Biochemist: The site on this HK97 gp10 family phage protein mixes hydrophobic helix surfaces with charged side chains. How does a 91-residue minibinder cover the first while accommodating the second?

Target: MEFSVDQEALRLLARAMREESDGKQLRKDLAGDLREALGPARTAVRASIMGMSSAGMSTGPSLRKSVAQKVAIQVRMSGKATGATLRTRKTPNIRGFDNAPKRLNRRRGWRHPLWGDVERWVSQLGKPNWFDDPIRRGRAAYRDAVLAAMEKTAKRIKSRVG

Starting binder: MKKRKKTVTAEVDSYKRSKPFFYVVALKLVESGKDAWLLYNQERRKGSKKPRWEVLLLVNGKAYYTKTDKEPRWRKKNGKLYIDVEIEVEE

Folding the sequences together gives this model.
């Protein structure tokens, strides 16, 4: 699951920064600003999964925390993968549950082996749209913050003696 | 969910050229009077004789990214510098 804002716009900005003599510092500054801009989105998404029912067994709070910790901001300033993305990562550290973020996106629950014991199964209810709902609710604000970071970068580029 | 192209005219406050075809331009939009930022670059396309342009217009609260075959046009009028740029908008 992922959320990206203005990927092609960021690619053009990254190219503009490569043309500057201090382009490395400009990219570092923009990357920092983008991480700050997406920070509230990460917080909202993490809070969403932490609000999931722990109607499962002994994996309740630990499961939610492990999934929340896999909600990450990824920023790249070079190449075709240039962009700022909030995404979920897999959970290989959870035995028998290596893609918990995706599995928990269903309401009807999910059966999994207790502590990897295939003879013992537990049911864990999911939280549908746990990633997308907070993003949808705050999308305008998150986009505005990313746009502000881009405008700040354009001002930095133009203000430099070239 | 339809997209359309529109030409935006702006007065150029200042600009910087970093490569033969890469520009960063501080603008004042003629229609709205709003400040804006324009970045544009010529996109090289293999196997095509027609150049294409990547255009990014940053206007308070919105980003318009467009690929167009129309080069942004610079004009001088009464000692002032203007630019016309094609962007793609959603309605």
């Amino acid at each position: 699951m992922e959320f990206s804002v203005d990927q092609e716009a960021l690619r053009l900005l990254a190219r503009a920064m490569r043309e500057e003599s201090d382009g490395k510092q400009l990219r570092k500054d923009l990357a920092g600003d983008l991480r700050e801009a997406l920070g509230p989105a990460r917080t909202a998404v993490r809070a969403s999964i932490m609000g999931m029912s722990s109607a499962g067994m002994s994996t309740g709070p630990s499961l939610r925390k492990s999934v929340a910790q896999k909600v990450a901001i990824q920023v790249r300033m070079s190449g075709k993968a240039t962009g700022a993305t909030l995404r979920t990562r897999k959970t290989p550290n959870i035995r028998g549950f290596d893609n918990a973020p995706k599995r928990l996106n269903r309401r009807r629950g999910w059966r999994h082996p207790l502590w990897g014991d295939v003879e013992r199964w537990v049911s864990q209810l999911g939280k549908p749209n746990w990633f997308d709902d907070p993003i949808r609710r705050g999308r305008a604000a998150y986009r505005d913050a990313v746009l502000a970071a881009m405008e700040k970068t354009a001002k930095r580029i133009k203000s430099r003696v070239g | 969910m339809k997209k359309r192209k529109k030409t935006v005219t702006a007065e150029v406050d200042s600009y910087k050229r970093s490569k033969p075809f890469f520009y960063v331009v501080a603008l004042k939009l003629v229609e709205s009077g709003k400040d804006a930022w324009l970045l544009y670059n010529q996109e090289r396309r293999k196997g095509s004789k027609k150049p294409r342009w990547e255009v990014l217009l940053l206007v308070n609260g919105k980003a318009y990214y467009t690929k167009t075959d129309k080069e942004p046009r610079w004009r001088k009028k009464n000692g002032k510098l203007y630019i016309d740029v094609e962007i793609e908008v959603e309605e």

Structural biologist: We can compare each mutant with the baseline, the best design so far. All structures and binding effects here are computed, with no experimental test.

Biochemist: Is p.Trp37Ile good or bad for binding?

Structural biologist: Good, by prediction, and it becomes the baseline. On binder strand 3, isoleucine keeps tryptophan's packing against target Ala154 and Lys158 but loses Lys155. The benefit may arise elsewhere: binder Leu39 reaches target Ala16, and binder Lys67 pairs with target Glu8.

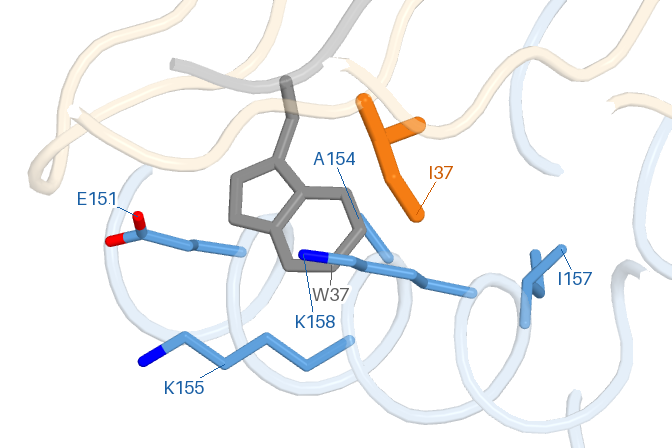
The p.Trp37Ile substitution, with the old side chain gray, the new one orange, and target residues including Ala154, Lys155 and Lys158 blue. Dashes in these pictures mark polar contacts in a single prediction; the text follows the consensus of the predictions, so the two can differ.

Biochemist: Which way does p.Ile37Trp + p.Asn60Tyr shift affinity?

Structural biologist: Neither way in the models, so the baseline stays. Tryptophan adds target Glu151 and Lys155, while the loop tyrosine loses asparagine's backbone hydrogen bond to Glu151. The binder also shifts position, and gains and losses may cancel.

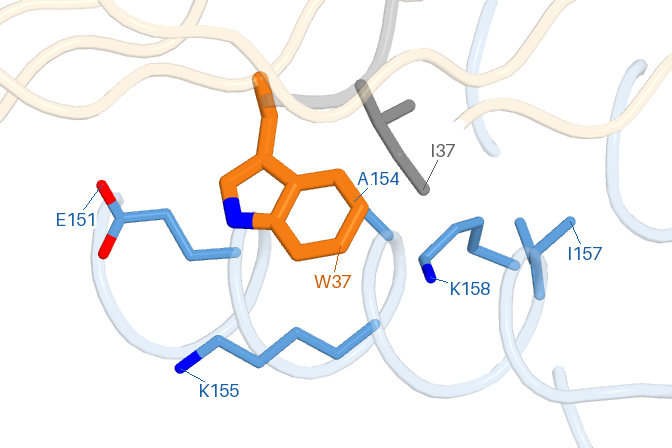
The p.Ile37Trp substitution beside target Glu151, Ala154, Lys155 and Lys158.

Biochemist: Does p.Phe22Tyr improve affinity?

Structural biologist: No, predicted affinity drops. On binder strand 2, phenylalanine lies against target Leu12, Arg15 and Ala16, and tyrosine loses Ala16. Its hydroxyl may be poorly suited to this largely nonpolar patch.

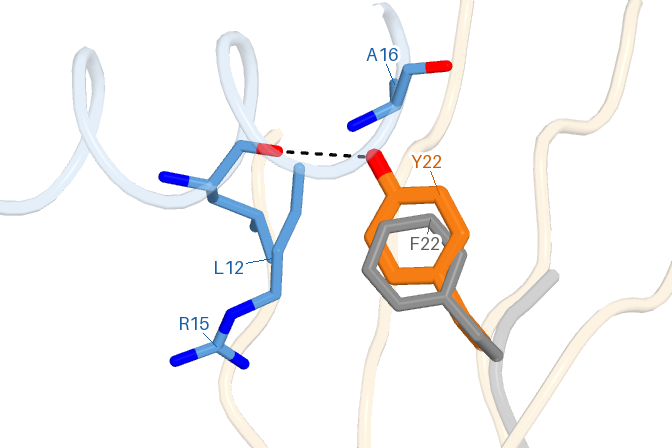
The p.Phe22Tyr substitution beside target Leu12, Arg15 and Ala16.

Biochemist: Does p.Ser18Leu retain, exceed or fall short of baseline binding?

Structural biologist: It far exceeds it in the prediction and is carried forward. On binder strand 1, serine meets only target Glu19, whereas leucine also covers Ala16, plausibly burying more hydrophobic surface. Nearby, binder Lys16 gains hydrogen bonds to the target backbone at Ile157 and Arg160, and binder Ser14 bonds to target Lys158.

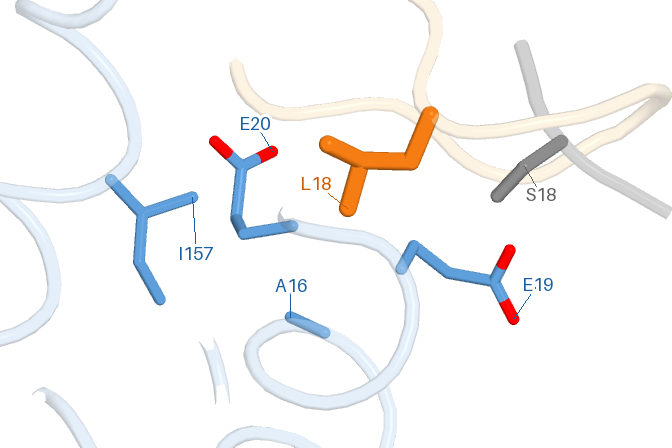
The p.Ser18Leu substitution among target Ala16, Glu19, Glu20 and Ile157.

Biochemist: Is the p.Lys62Arg mutant a weaker or stronger partner?

Structural biologist: Apparently neither, as modelled. Lysine on binder strand 5 only grazes target Leu147. Arginine sits near target Arg143, but the like charges carry no evident net cost.

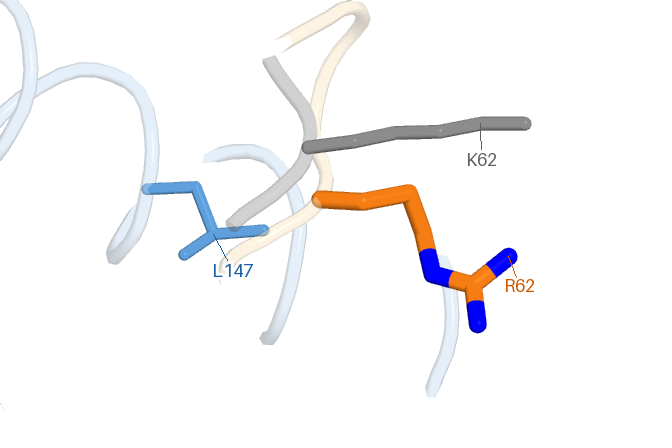
The p.Lys62Arg substitution near target Leu147.

Biochemist: Good or bad for binding: p.Phe22Val?

Structural biologist: Very bad, the models suggest. Phenylalanine now spans target Leu12, Arg15, Ala16 and Glu19, while valine holds no lasting contact, probably because it is too short. Binder Lys16 also loses its bond to the backbone of target Ile157.

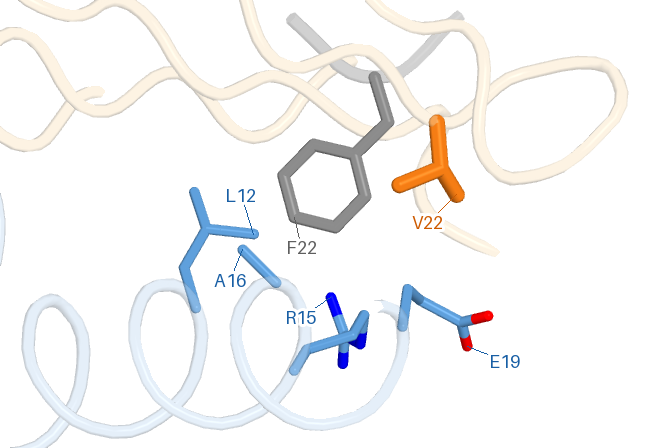
The p.Phe22Val substitution beside target Leu12, Arg15, Ala16 and Glu19.

Biochemist: In which direction does p.Asn60Pro move affinity?

Structural biologist: Neither; expected affinity is about the same, and the baseline stands. The binder's loop asparagine now only brushes target Glu151, so little seems lost when proline makes no consistent contact.

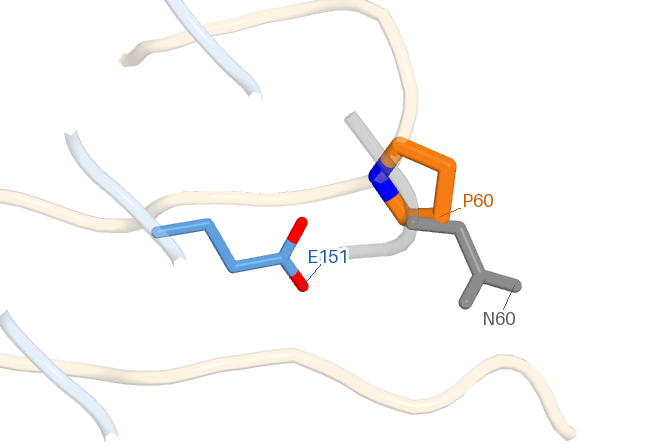
The p.Asn60Pro substitution near target Glu151.

Biochemist: Tell me whether p.Asn60Asp improves affinity.

Structural biologist: No, computed affinity is steady. Aspartate gives up the same marginal contact with target Glu151, and its charge presumably stays in solvent.

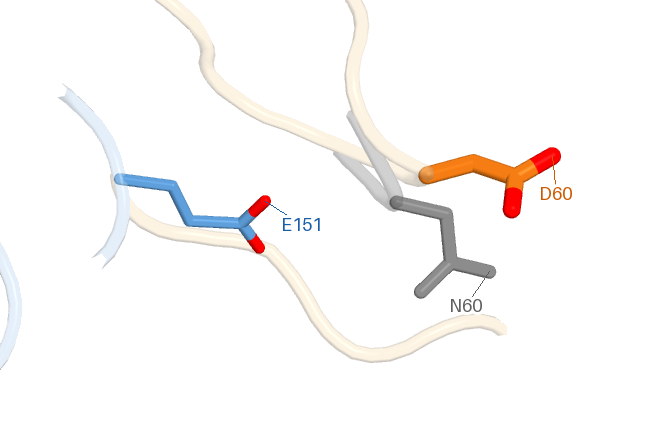
The p.Asn60Asp substitution near target Glu151.

Biochemist: Does p.Ile37Trp + p.Asn60Pro match, exceed or fall short of the baseline?

Structural biologist: It exceeds it in predicted binding, and both substitutions are kept. Tryptophan adds target Glu151 to isoleucine's contacts with Ala154, Lys155 and Lys158, while proline skims target Leu147. Proline alone is neutral, which suggests that the broad ring helps in this setting. Since isoleucine is preferred in the starting design, that advantage seems to depend on the rest of the binder.

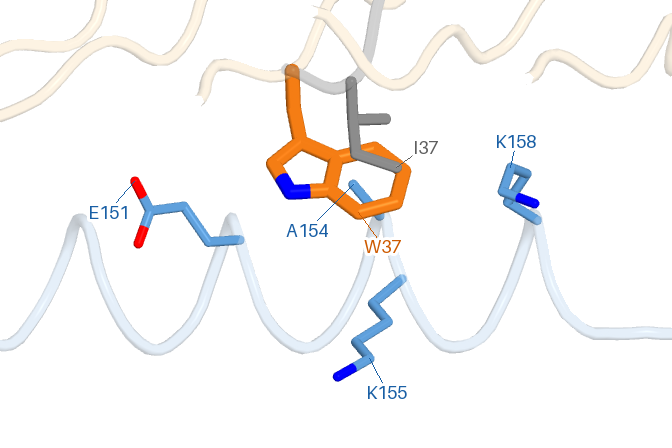
The p.Ile37Trp substitution with target Glu151, Ala154, Lys155 and Lys158.

Biochemist: Does p.Lys62Phe make a weaker or stronger partner?

Structural biologist: Neither, it appears from the models. Like lysine, the ring scarcely reaches target Leu147, and it only skirts Arg143, so it probably buries little surface.

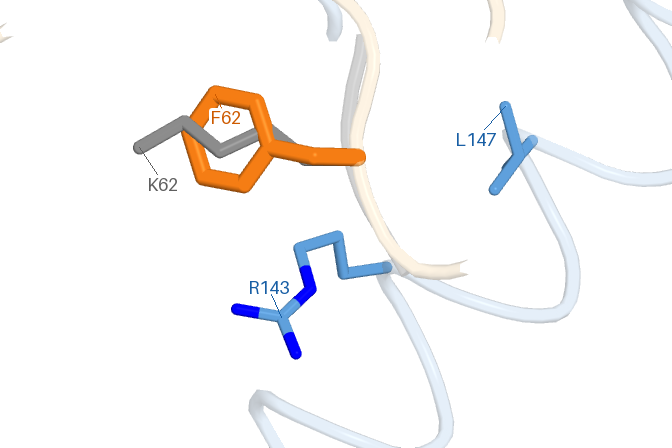
The p.Lys62Phe substitution near target Arg143 and Leu147.

Biochemist: Is p.Glu54Pro good or bad for binding?

Structural biologist: Bad, by a large predicted margin. On binder strand 4, proline keeps glutamate's contact with target Leu12 but loses the salt bridge to Arg15. Binder Glu43 pairs with that arginine instead, evidently without making up the loss. Proline lacks a backbone amide hydrogen and may also disturb the sheet.

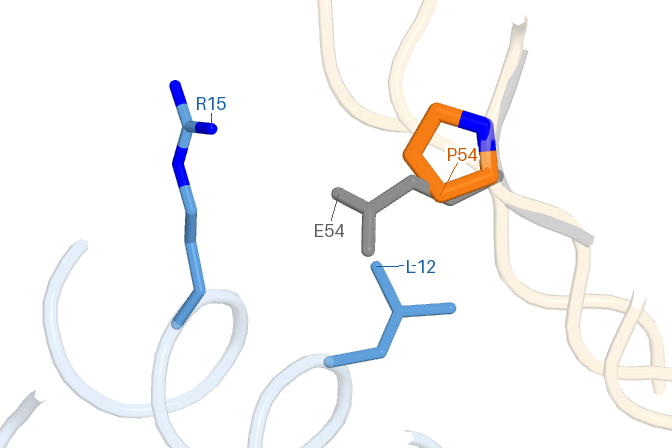
The p.Glu54Pro substitution beside target Leu12 and Arg15.

Biochemist: Predict how p.Phe22Leu + p.Trp37Ile shifts affinity.

Structural biologist: Downward; affinity is expected to drop. Leucine keeps only target Arg15 from phenylalanine's patch, and isoleucine loses target Glu151 and Lys158. Both smaller side chains cover less, but their shares of the loss cannot be separated.

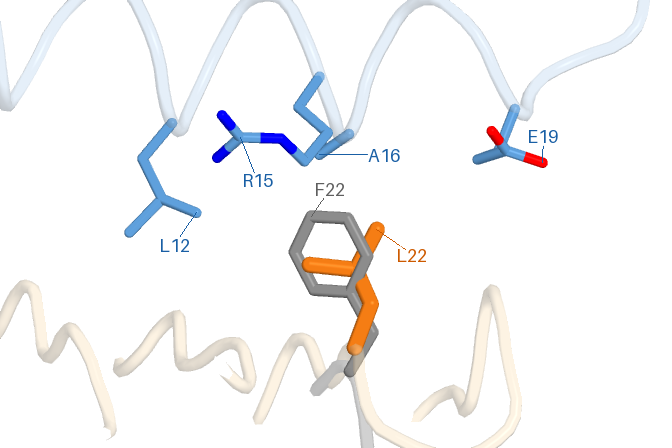
The p.Phe22Leu substitution beside target Leu12, Arg15, Ala16 and Glu19.

Biochemist: Does affinity improve with p.Lys62Gln?

Structural biologist: No, it holds steady in the prediction. Glutamine keeps lysine's glancing contact with target Leu147 and just reaches Arg143, consistent with a tolerant position at the rim.

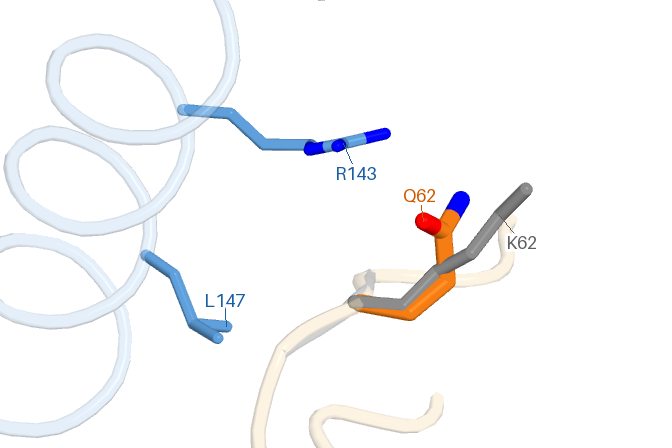
The p.Lys62Gln substitution near target Arg143 and Leu147.

Biochemist: Does p.Val24Met + p.Leu39Tyr retain, exceed or fall short of baseline binding?

Structural biologist: It falls short, as computed. Methionine on strand 2 trades target Lys158 for Ile157. Tyrosine on strand 3 keeps target Leu13 and adds Leu12, Ala16 and Ile157. However, binder Ser14 and Lys16 lose their hydrogen bonds to target Lys158 and Ile157, respectively. The added bulk may displace strand 1, though neither substitution can be singled out.

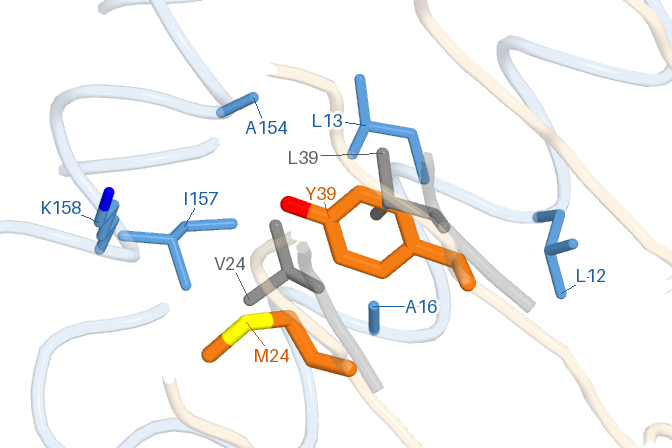
The p.Val24Met + p.Leu39Tyr substitutions among target Leu12, Leu13, Ala16, Ile157 and Lys158.

Biochemist: Is the p.Val55Tyr + p.Leu58Tyr mutant a weaker or stronger partner?

Structural biologist: Much weaker, by prediction. On binder strand 4, position 55 hardly meets target Leu12 with either side chain. Binder Leu58 rests against target Leu147, Met150 and Glu151, and tyrosine there loses Leu147. Binder Leu56 also loses target Leu13. The rings may fit poorly, but these contacts neither explain so large a drop nor assign it to one substitution.

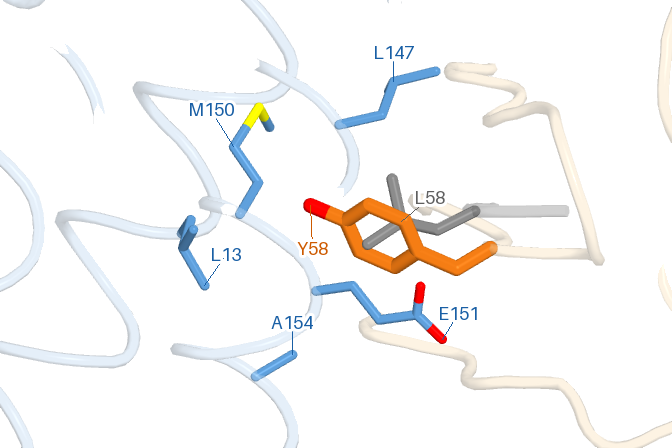
The p.Leu58Tyr substitution among target Leu13, Leu147, Met150 and Glu151.

Biochemist: Which design comes out best overall?

Structural biologist: The one carrying p.Ser18Leu + p.Asn60Pro, with its original Trp37 restored. It is predicted to bind far better than the start, with a confidently modelled interface.

Its sequence: MKKRKKTVTAEVDSYKRLKPFFYVVALKLVESGKDAWLLYNQERRKGSKKPRWEVLLLVPGKAYYTKTDKEPRWRKKNGKLYIDVEIEVEE

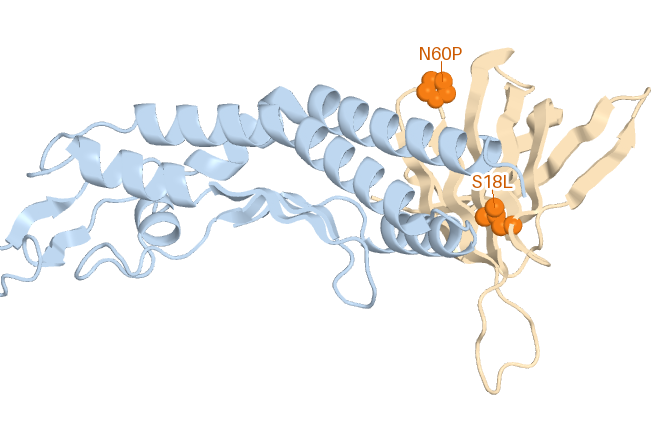
The final complex, with the target pale blue, the binder pale orange, and the side chains from p.Ser18Leu + p.Asn60Pro as orange spheres.

Biochemist: So what does this target want from a binder?

Structural biologist: The predictions favor a sheet that lays well-fitted hydrophobic side chains across the target's helices. The clearest preferences are binder Leu18, against target Ala16, Glu19 and Ile157, and binder Phe22, against target Leu12, Arg15, Ala16 and Glu19. Binder position 37 suits a bulky hydrophobe over target Ala154 and Lys158, with tryptophan favored alongside the binder's Leu18 and Pro60. Binder leucines 39, 56 and 58 together cover target Ala9, Leu13, Leu147 and Met150.

Around that core, the favored design supplies polar partners. Binder Lys16, Lys19 and Glu54 pair with target Glu20, Glu19 and Arg15, respectively, while binder Ser14 and Lys16 hydrogen-bond near the target's C terminus. Single substitutions at binder positions 60 and 62 matter little.

In the binder, the models disfavor shrinking or hydroxylating Phe22, placing proline at 54, and enlarging 24 with 39 or 55 with 58. Extra packing appears to pay best when the surrounding hydrogen bonds survive.